# Mutating a nanobody against an Arabidopsis Bet v I/major latex protein

The target was a Bet v I/major latex protein domain-containing protein from Arabidopsis.

Target sequence: MHVSKATRYIQGCDLLEGEWGKVGSILLWKLTFDGEPRVSKDRIEGIDVEKNVIQWRVLEGPLKKEYKSFLKTMKVSPKKGGTGSVVKWNMKYERIDEKVVHPERLLKFFVQVITEVDQYLLSED

Starting nanobody, numbered sequentially along the chain: QVQLQESGGGLVQAGGSLRLSCAASGRISDIKGMGWFRQAPGKEREFVAAVVWSVGFTYNADSVKGRFTISRDNAKNTVSLQMNSLKPEDTAVYYCAAKLKYDSLDRDFAYWGQGTQVTVSS

Backbone model:
């Protein structure tokens, strides 16, 4: 499946520790965010294949400069009455201080990534 | 406590190729990535390419994308820069650098080599 078609935003994901698809595994992500090349080290903290939920915690990377804790949860559900899917993002975070803004740009980033992947998958058919 | 030694610089005609190498020694277990920067006379040092040590992610500056390839050899603790289709504007001192953290690929390097001169004649 073709993460490569979202290459504006995600250029790679590789396993640093553990096993693919297992809770506790550590991943490195190669990302482009706001035009800048970034690496994020994340731990998989939850996977529910039957409910299509994946949860990652940021361990290291640019977000740790602004956030003491950052947990990302993605859930994918079927659209009612049509084709396609609904993607729900939840972000649980703790800022290093009250001057740090809430991460709305990051949420928009994840929405853009999912939209491009979905359009690619539809065009494959 | 990381020492970096570049080699492979020299004079080359435009359109030609060179391969730079950088050997790391000392406390190399803390290195998370290595890369190359360059500085032409009178200009600021600029990023060229980097590789994440453990997993091999790479990133090239736009000005060299498609022409330069960074690679690593973990067994020898070296990083190399294959430079093809060289242009006069690639003329600069090239510096090897090492980083200790996973973060932005193109900055926050902690250790630096002394540099090797690359000159591209027209």
């Amino acid at each position: 499946m073709h993460v490569s078609k979202a290459t504006r935003y995600i250029q790679g994901c590789d396993l640093l520790e553990g096993e693919w698809g297992k809770v506790g595994s550590i991943l490195l992500w190669k990302l482009t965010f706001d035009g800048e090349p970034r690496v994020s080290k994340d731990r998989i903290e939850g996977i529910d294949v039957e409910k299509n939920v994946i949860q990652w915690r940021v361990l290291e990377g640019p977000l740790k400069k602004e956030y003491k804790s950052f947990l990302k949860t993605m859930k994918v559900s079927p659209k009612k009455g049509g084709t396609g899917s609904v993607v729900k993002w939840n972000m649980k975070y703790e800022r290093i201080d009250e001057k740090v803004v809430h991460p709305e740009r990051l949420l928009k980033f994840f929405v853009q990534v999912i939209t491009e992947v979905d359009q690619y998958l539809l065009s494959e058919d | 406590q990381v020492q970096l030694q570049e080699s492979g610089g020299g004079l080359v005609q435009a359109g030609g190729s060179l391969r730079l190498s950088c050997a790391a020694s000392g406390r190399i277990s803390d290195i998370k990535g290595m890369g190359w920067f360059r500085q032409a006379p009178g200009k600021e040092r600029e990023f060229v390419a980097a590789v994440v040590w453990s997993v091999g992610f790479t990133y090239n500056a736009d000005s060299v994308k498609g022409r330069f390839t960074i690679s690593r050899d973990n067994a020898k603790n070296t990083v190399s820069l294959q430079m093809n289709s060289l242009k006069p504007e690639d003329t600069a001192v090239y510096y090897c650098a090492a980083k200790l953290k996973y973060d932005s690929l193109d900055r926050d390097f902690a250790y630096w080599g002394q540099g090797t001169q690359v000159t591209v004649s027209s």

All structures and binding outcomes here were computed, not measured.

## Trial 1: V52L + D106T

The first mutations enlarged the binder's V52 in CDR2 and neutralized D106 in CDR3. Neither had assignable contacts, because the starting design could not be placed reliably on the target. With V52L + D106T, predicted binding went down. The variant's position was also uncertain, so no contacts explained the decline. The starting design remained the parent, the best design so far.

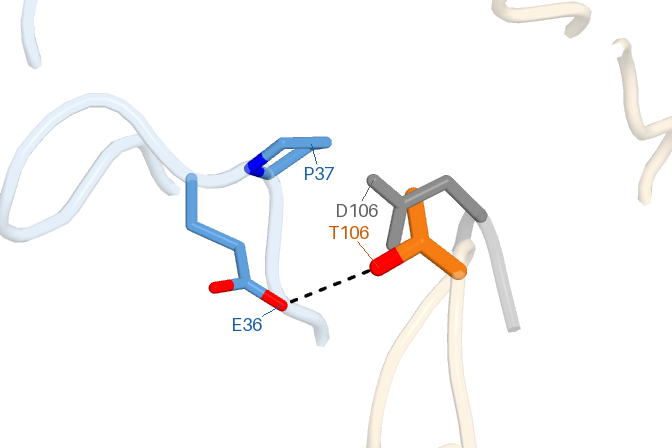
D106T near target E36 and P37, with the old side chain in gray, the new one in orange and target residues in blue. Dashes in these pictures mark polar contacts in a single prediction; only those that persist from model to model count as bonds in the text.

## Trial 2: V52L + F57Y + K101S

V52L was next combined with an added hydroxyl at binder position 57 and removal of the positive charge at 101, all sites without known contacts. Modelled with the target, the variant appeared to be a weaker binder than the parent. It too lacked a dependable binding mode, leaving the cause unclear, and was dropped.

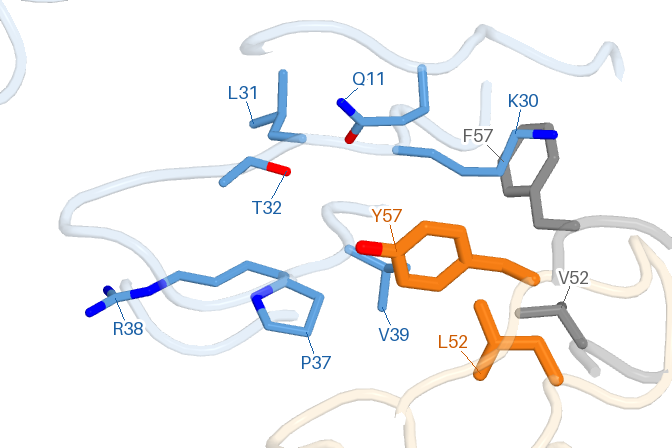
F57Y and V52L, with target residues including Q11, K30, P37 and V39.

## Trial 3: G33I + F57S + T58D

These mutations added bulk in CDR1, while removing an aromatic ring and introducing an acid in CDR2. The old residues had no defined partners. Together, the three changes boosted predicted binding, and the variant became the parent.

An interface could now be described. Binder S57 hydrogen-bonded to target D14 and K30, binder D58 grazed that lysine, and I33 made no consistent contact. A small hydroxyl group plausibly suited these charged strand residues better than a phenyl ring, although no single mutation could be credited.

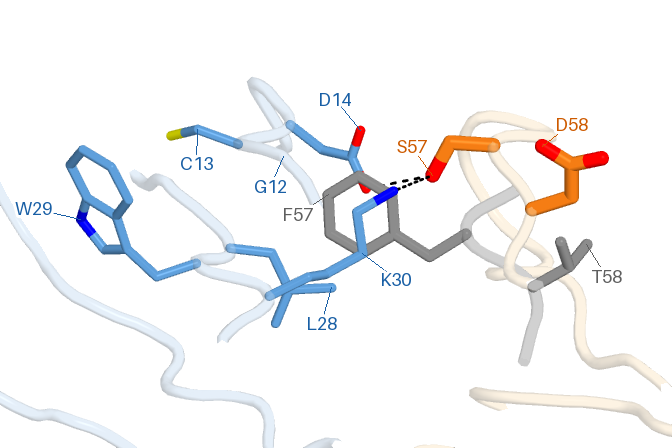
F57S and T58D, with target residues including D14, L28 and K30.

## Trial 4: S57R + D103S + S104R

In the parent, S57 bonded to target D14 and K30. Binder D103 formed a main-chain hydrogen bond with target V39 and rested against G61 and P62, while binder S104 brushed target P37, R38 and V39. Relative to the parent, S57R + D103S + S104R was predicted to bind far worse and was discarded. No reliable complex emerged. The arginines may have been too large, or repelled by target K30 and R38.

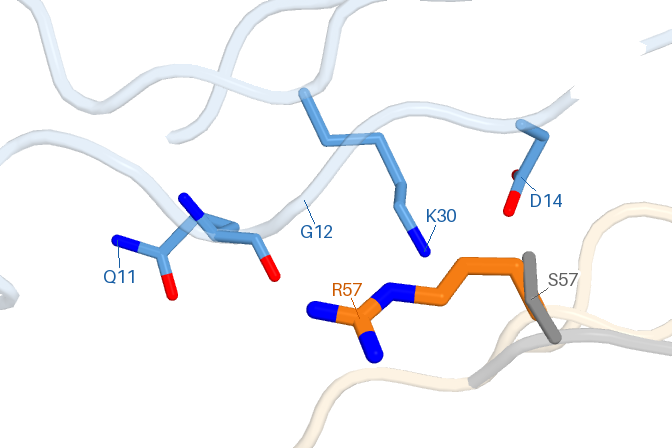
S57R overlaid on the parent's pose, with target Q11, G12, D14 and K30.

## Trial 5: V52Y + Y59L + S104D

Binder V52 lay against target L28, and binder Y59 against target Q11 and P37; S104 made only light contact. Following V52Y + Y59L + S104D, the target was expected to be bound far more weakly, so the parent was kept. The new contacts could not be assigned. Crowding at position 52 and loss of the ring at 59 were possible causes, inseparable from the new charge at 104.

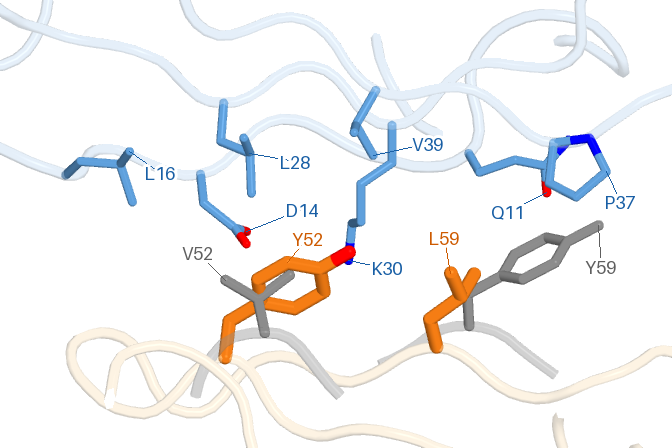
V52Y and Y59L, with target residues including Q11, L28 and P37.

## Trial 6: D103V + R107Y

This trial removed charges from CDR3, where D103 paired with the backbone of target V39 and R107 formed a salt bridge with target E36. With D103V + R107Y on the binder, predicted binding fell steeply, and the parent stayed. The variant had no well-defined orientation. Tyrosine could not supply the ion pair, and branched valine may have fitted poorly beside target G61 and P62.

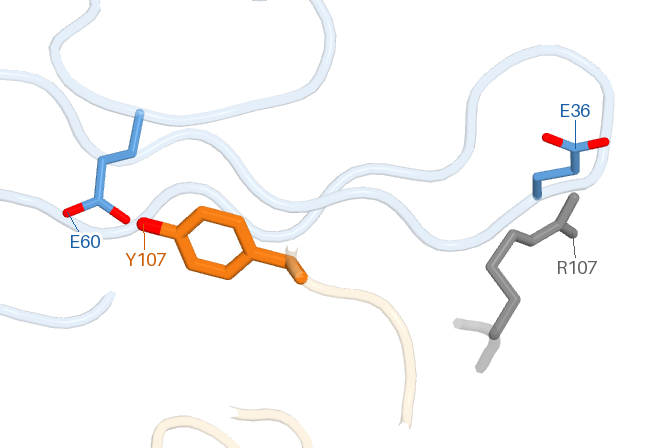
R107Y superimposed on the parent's pose, with target E36 and E60.

## Trial 7: Y59P + D103Y + S104G

Proline replaced the binder tyrosine that touched target Q11 and P37, while D103 and S104, both beside target V39, became tyrosine and glycine. The modelled variant seemed a much weaker binder and was set aside. Its placement was unreliable. Proline, which lacks a backbone NH, might have disturbed the binder's strand, and the other mutations might have reshaped CDR3.

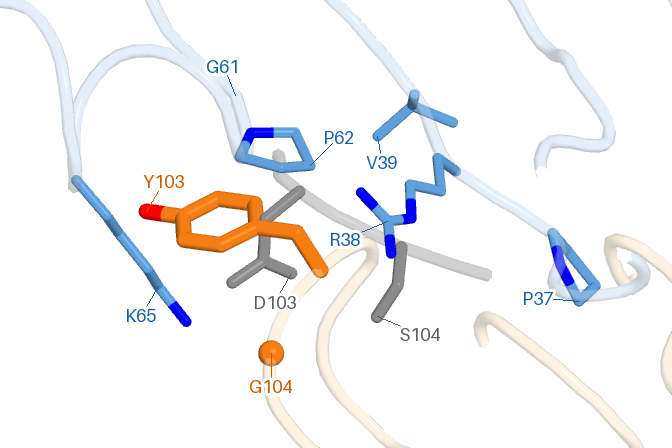
D103Y and S104G, with target residues including V39, G61 and P62.

## Trial 8: D58E + D103Q

Both binder aspartates were lengthened: D58, at the fringe of target K30, kept its charge, whereas D103, against target G61 and P62, lost it. In this binder, D58E + D103Q greatly reduced predicted binding and was not retained. No trustworthy contacts remained. Since every variant altering D103 had fared badly, a need for a short acid there was a reasonable inference, though it was never tested alone.

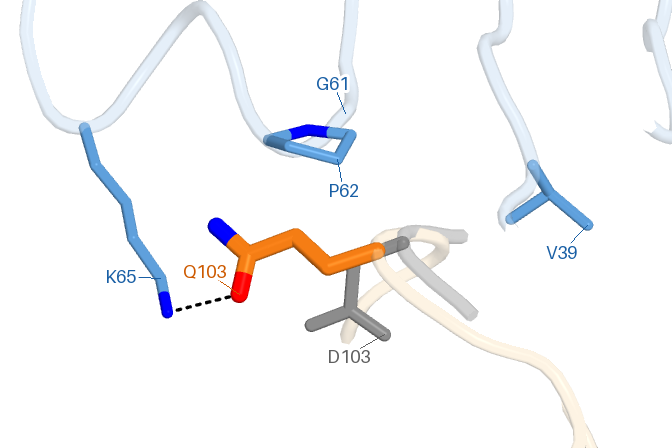
D103Q, with target V39, G61, P62 and K65.

## Trial 9: D103Y + S104G

The CDR3 mutations of trial 7, beside target V39, were repeated with binder Y59 intact. Compared with the parent, the pair was predicted to bind far worse, again without a settled position, and was dropped. The proline was therefore unnecessary for a large loss. Bulk at 103, flexibility at 104, or both may have upset the backbone pairing.

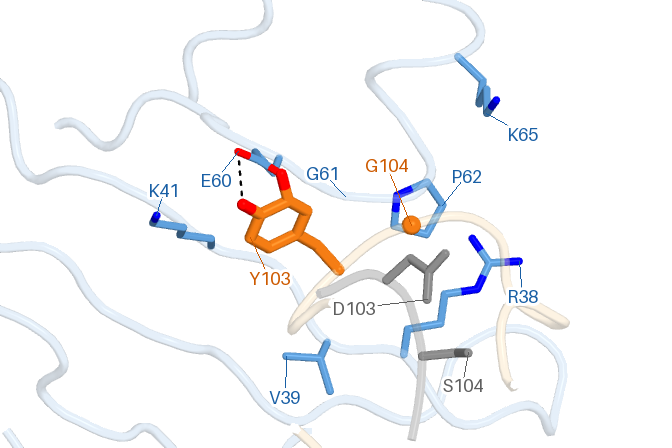
D103Y and S104G, with target residues including R38, V39, E60 and K65.

## Trial 10: S57E + S104W

Larger residues replaced binder S57, which bonded to target D14 and K30, and binder S104, which skimmed target P37 to V39. After these mutations, computed binding was much poorer, and the parent stood. The complex was too uncertain to interpret directly. Glutamate might have been repelled by target D14, and tryptophan might have lacked room along the strand.

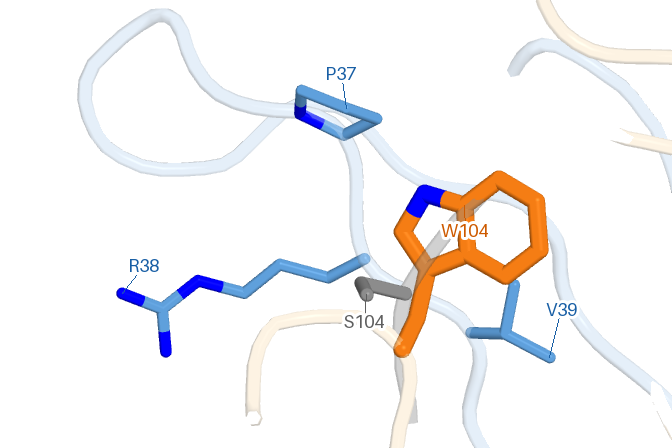
S104W, with target P37, R38 and V39.

## Trial 11: K99R + D106T

Binder K99 had no persistent partner, and binder D106 leaned on target P37. With K99R + D106T, predicted binding rose, making this variant the parent.

T106 kept the proline contact, while R99 sat near the like-charged target K65. Elsewhere, binder V55 gained packing against target L28, and binder D103 a salt bridge to target R38. Binder V52 drew back from L28, and hydrogen bonds from binder S57 to target K30 and between the backbones of binder Y102 and target G61 disappeared. Threonine may have suited the nonpolar proline ring better than aspartate. However, D106T had also been in the weaker variant of trial 1, so any benefit may have depended on the surrounding sequence.

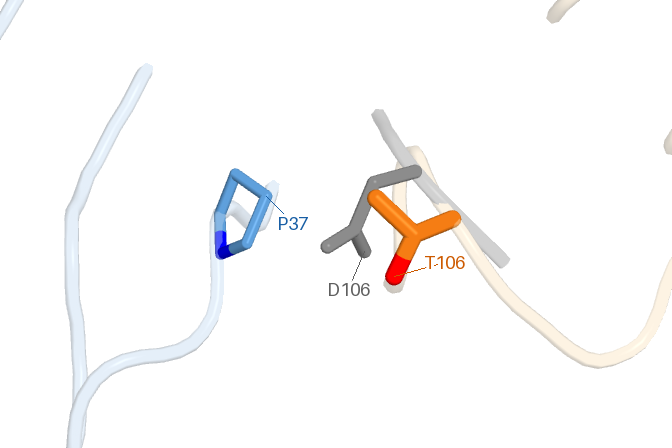
D106T, with target P37.

## Trial 12: Y102V + T106S

Binder Y102 nestled among target L28, V39, K41 and E60, and binder T106 touched target P37. The variant with both shortened, modelled in complex, looked far weaker than the parent and was discarded. It could not be positioned with confidence. Valine was probably too small to span the surface that tyrosine covered, and serine gave up a methyl group near the proline.

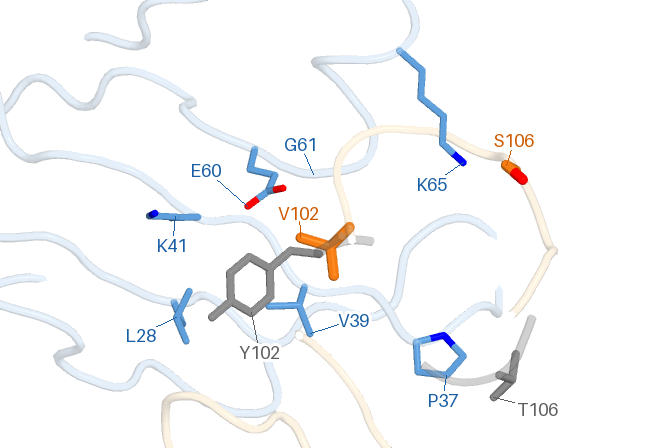
Y102V and T106S laid onto the parent's pose, with target residues including L28, P37, V39 and K41.

## Trial 13: Y102L + R107Y

Leucine now replaced the broadly packed Y102. Tyrosine replaced binder R107, which paired with target E36 but also lay near the positive target R38. These mutations sharply lowered predicted binding, leaving the parent in place. No clear binding mode survived. Any relief of repulsion was apparently outweighed by losing the ring at 102, the cation at 107, or both.

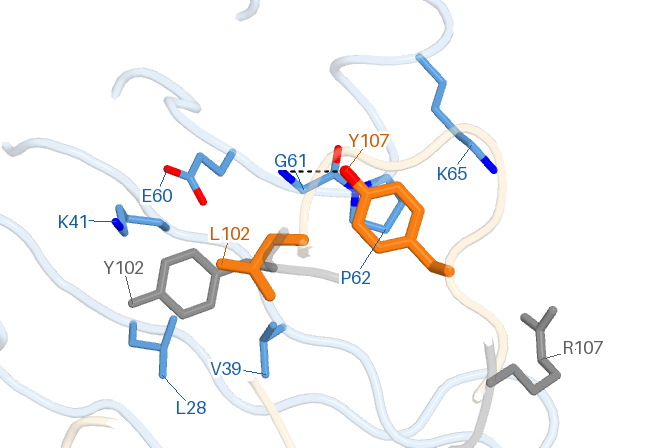
Y102L and R107Y, with target residues including L28, V39, K41 and E60.

## Trial 14: Y102N + L105I + R107K

Besides Y102 and R107, this trial altered binder L105, which contacted target P37 and V39 and shared a main-chain hydrogen bond with P37. Relative to the parent, the variant was computed to bind far worse and was not kept. Its contacts were indeterminate. Loss of tyrosine at 102 was the common feature of trials 12 to 14, although isoleucine's branching near the backbone could also have interfered.

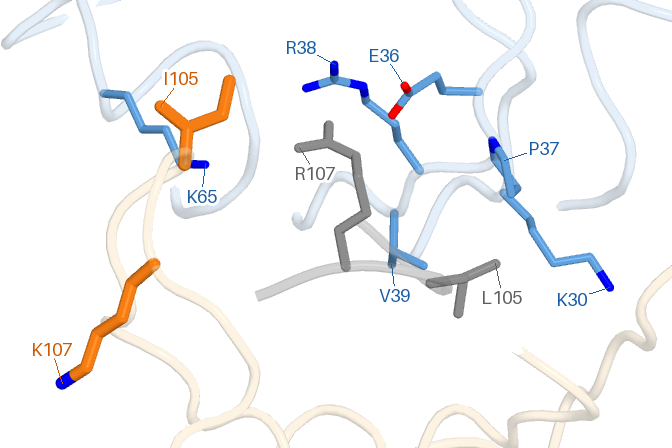
L105I and R107K overlaid on the parent's pose, with target residues including E36, P37 and V39.

## Trial 15: D58T + R107K

Binder D58 made a backbone hydrogen bond to target K30, and binder R107 still bridged to target E36. Following D58T + R107K, the target was expected to be bound about as well as by the parent, which was retained.

T58 and K107 only grazed their respective partners. The salt bridge was gone, but so was the close approach to target R38, and these effects may have offset each other. The result also suggested that R107K was not the main cause of the loss in trial 14.

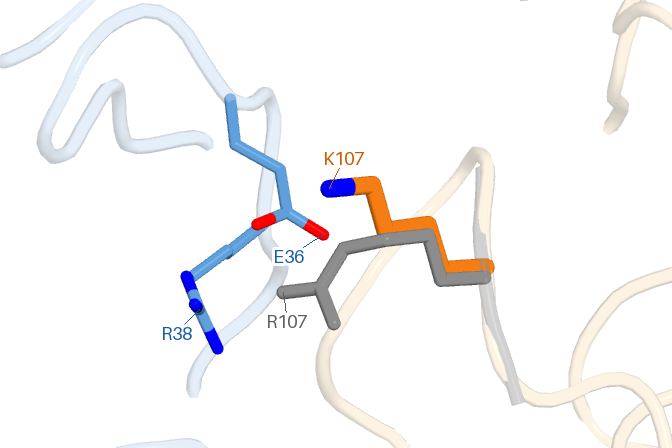
R107K, with target E36 and R38.

## Trial 16: V52L + K101D

Binder V52 now scarcely reached target L28 and V39, and binder K101 just brushed target E60. With V52L + K101D, predicted binding went up, and the variant became the parent.

L52 fitted against target L28, K30 and V39, D101 lightly touched target K65, and binder Y59 regained contact with target Q11. Leucine probably filled space that valine left open, while aspartate may have complemented the lysine's charge. Neither effect was isolated. V52L had appeared in the weaker variants of trials 1 and 2, so it may have helped only once an interface was established.

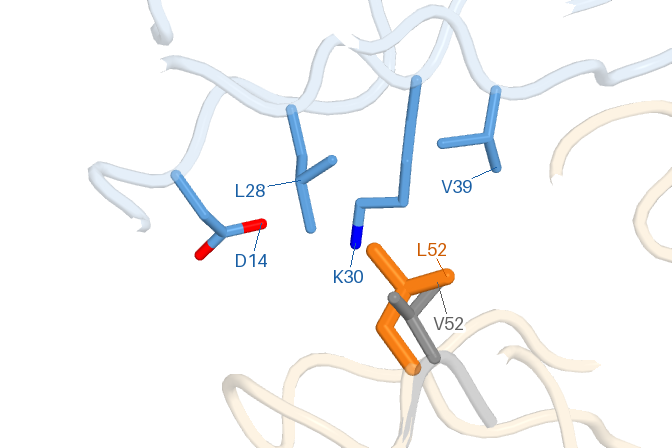
V52L, with target D14, L28, K30 and V39.

## Trial 17: S57H + Y59W + S104R

In this parent, S57 bonded to target D14 and K30, Y59 lay against target Q11 and P37, and S104 hydrogen-bonded to target E36. With all three enlarged, the modelled variant appeared to be a far weaker binder and was dropped. It had no dependable placement. Crowding was a plausible cause, consistent with the enlarged residues at 57 and 104 in trials 4 and 10.

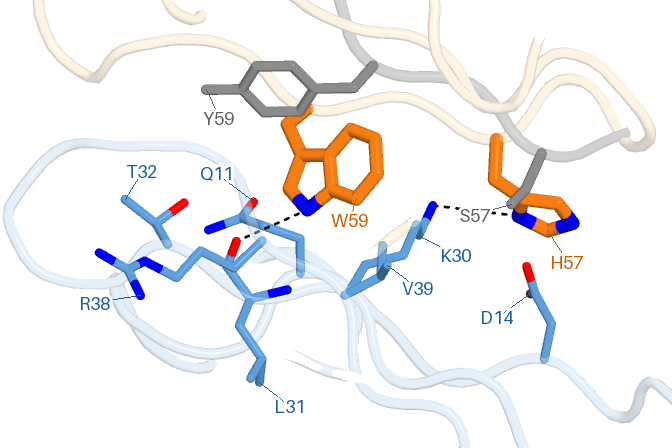
Y59W and S57H, with target residues including Q11, D14 and K30.

## The final design and what the target favored

The best design came from trial 16 and carried G33I + V52L + F57S + T58D + K99R + K101D + D106T. It was predicted to bind far better than the start, with moderate confidence in its interface.

Final sequence: QVQLQESGGGLVQAGGSLRLSCAASGRISDIKIMGWFRQAPGKEREFVAAVLWSVGSDYNADSVKGRFTISRDNAKNTVSLQMNSLKPEDTAVYYCAARLDYDSLTRDFAYWGQGTQVTVSS

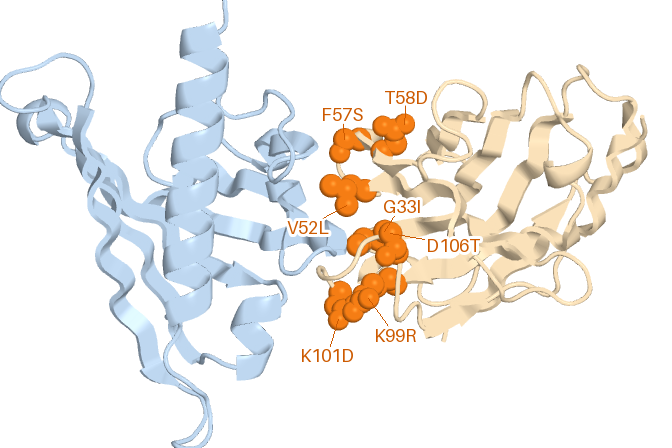
The final complex, with the target in pale blue, the binder in pale orange and side chains differing from the start as orange spheres.

The predictions favored a CDR3 running along the target's E36 to V39 strand, held by backbone hydrogen bonds from binder D103 and L105. They supported an aromatic ring at 102 against target L28, V39, K41 and E60, and a short acid at 103 pairing with target R38 and K65. Serine at 104 bonded to target E36, and leucine at 105 and threonine at 106 covered target P37. Either arginine or lysine appeared acceptable at 107.

In CDR2, the predictions favored a medium aliphatic residue at 52 and valine at 55 around target L28, a small hydrogen-bonding residue at 57 beside target D14 and K30, and tyrosine at 59 against target Q11 and P37. Position 58 seemed to tolerate aspartate or threonine.

They disfavored variants that replaced binder Y59, Y102, D103 or S104, enlarged S57, or put tyrosine at 52 or 107. Because every trial combined mutations, these preferences remained inferences from recurring patterns.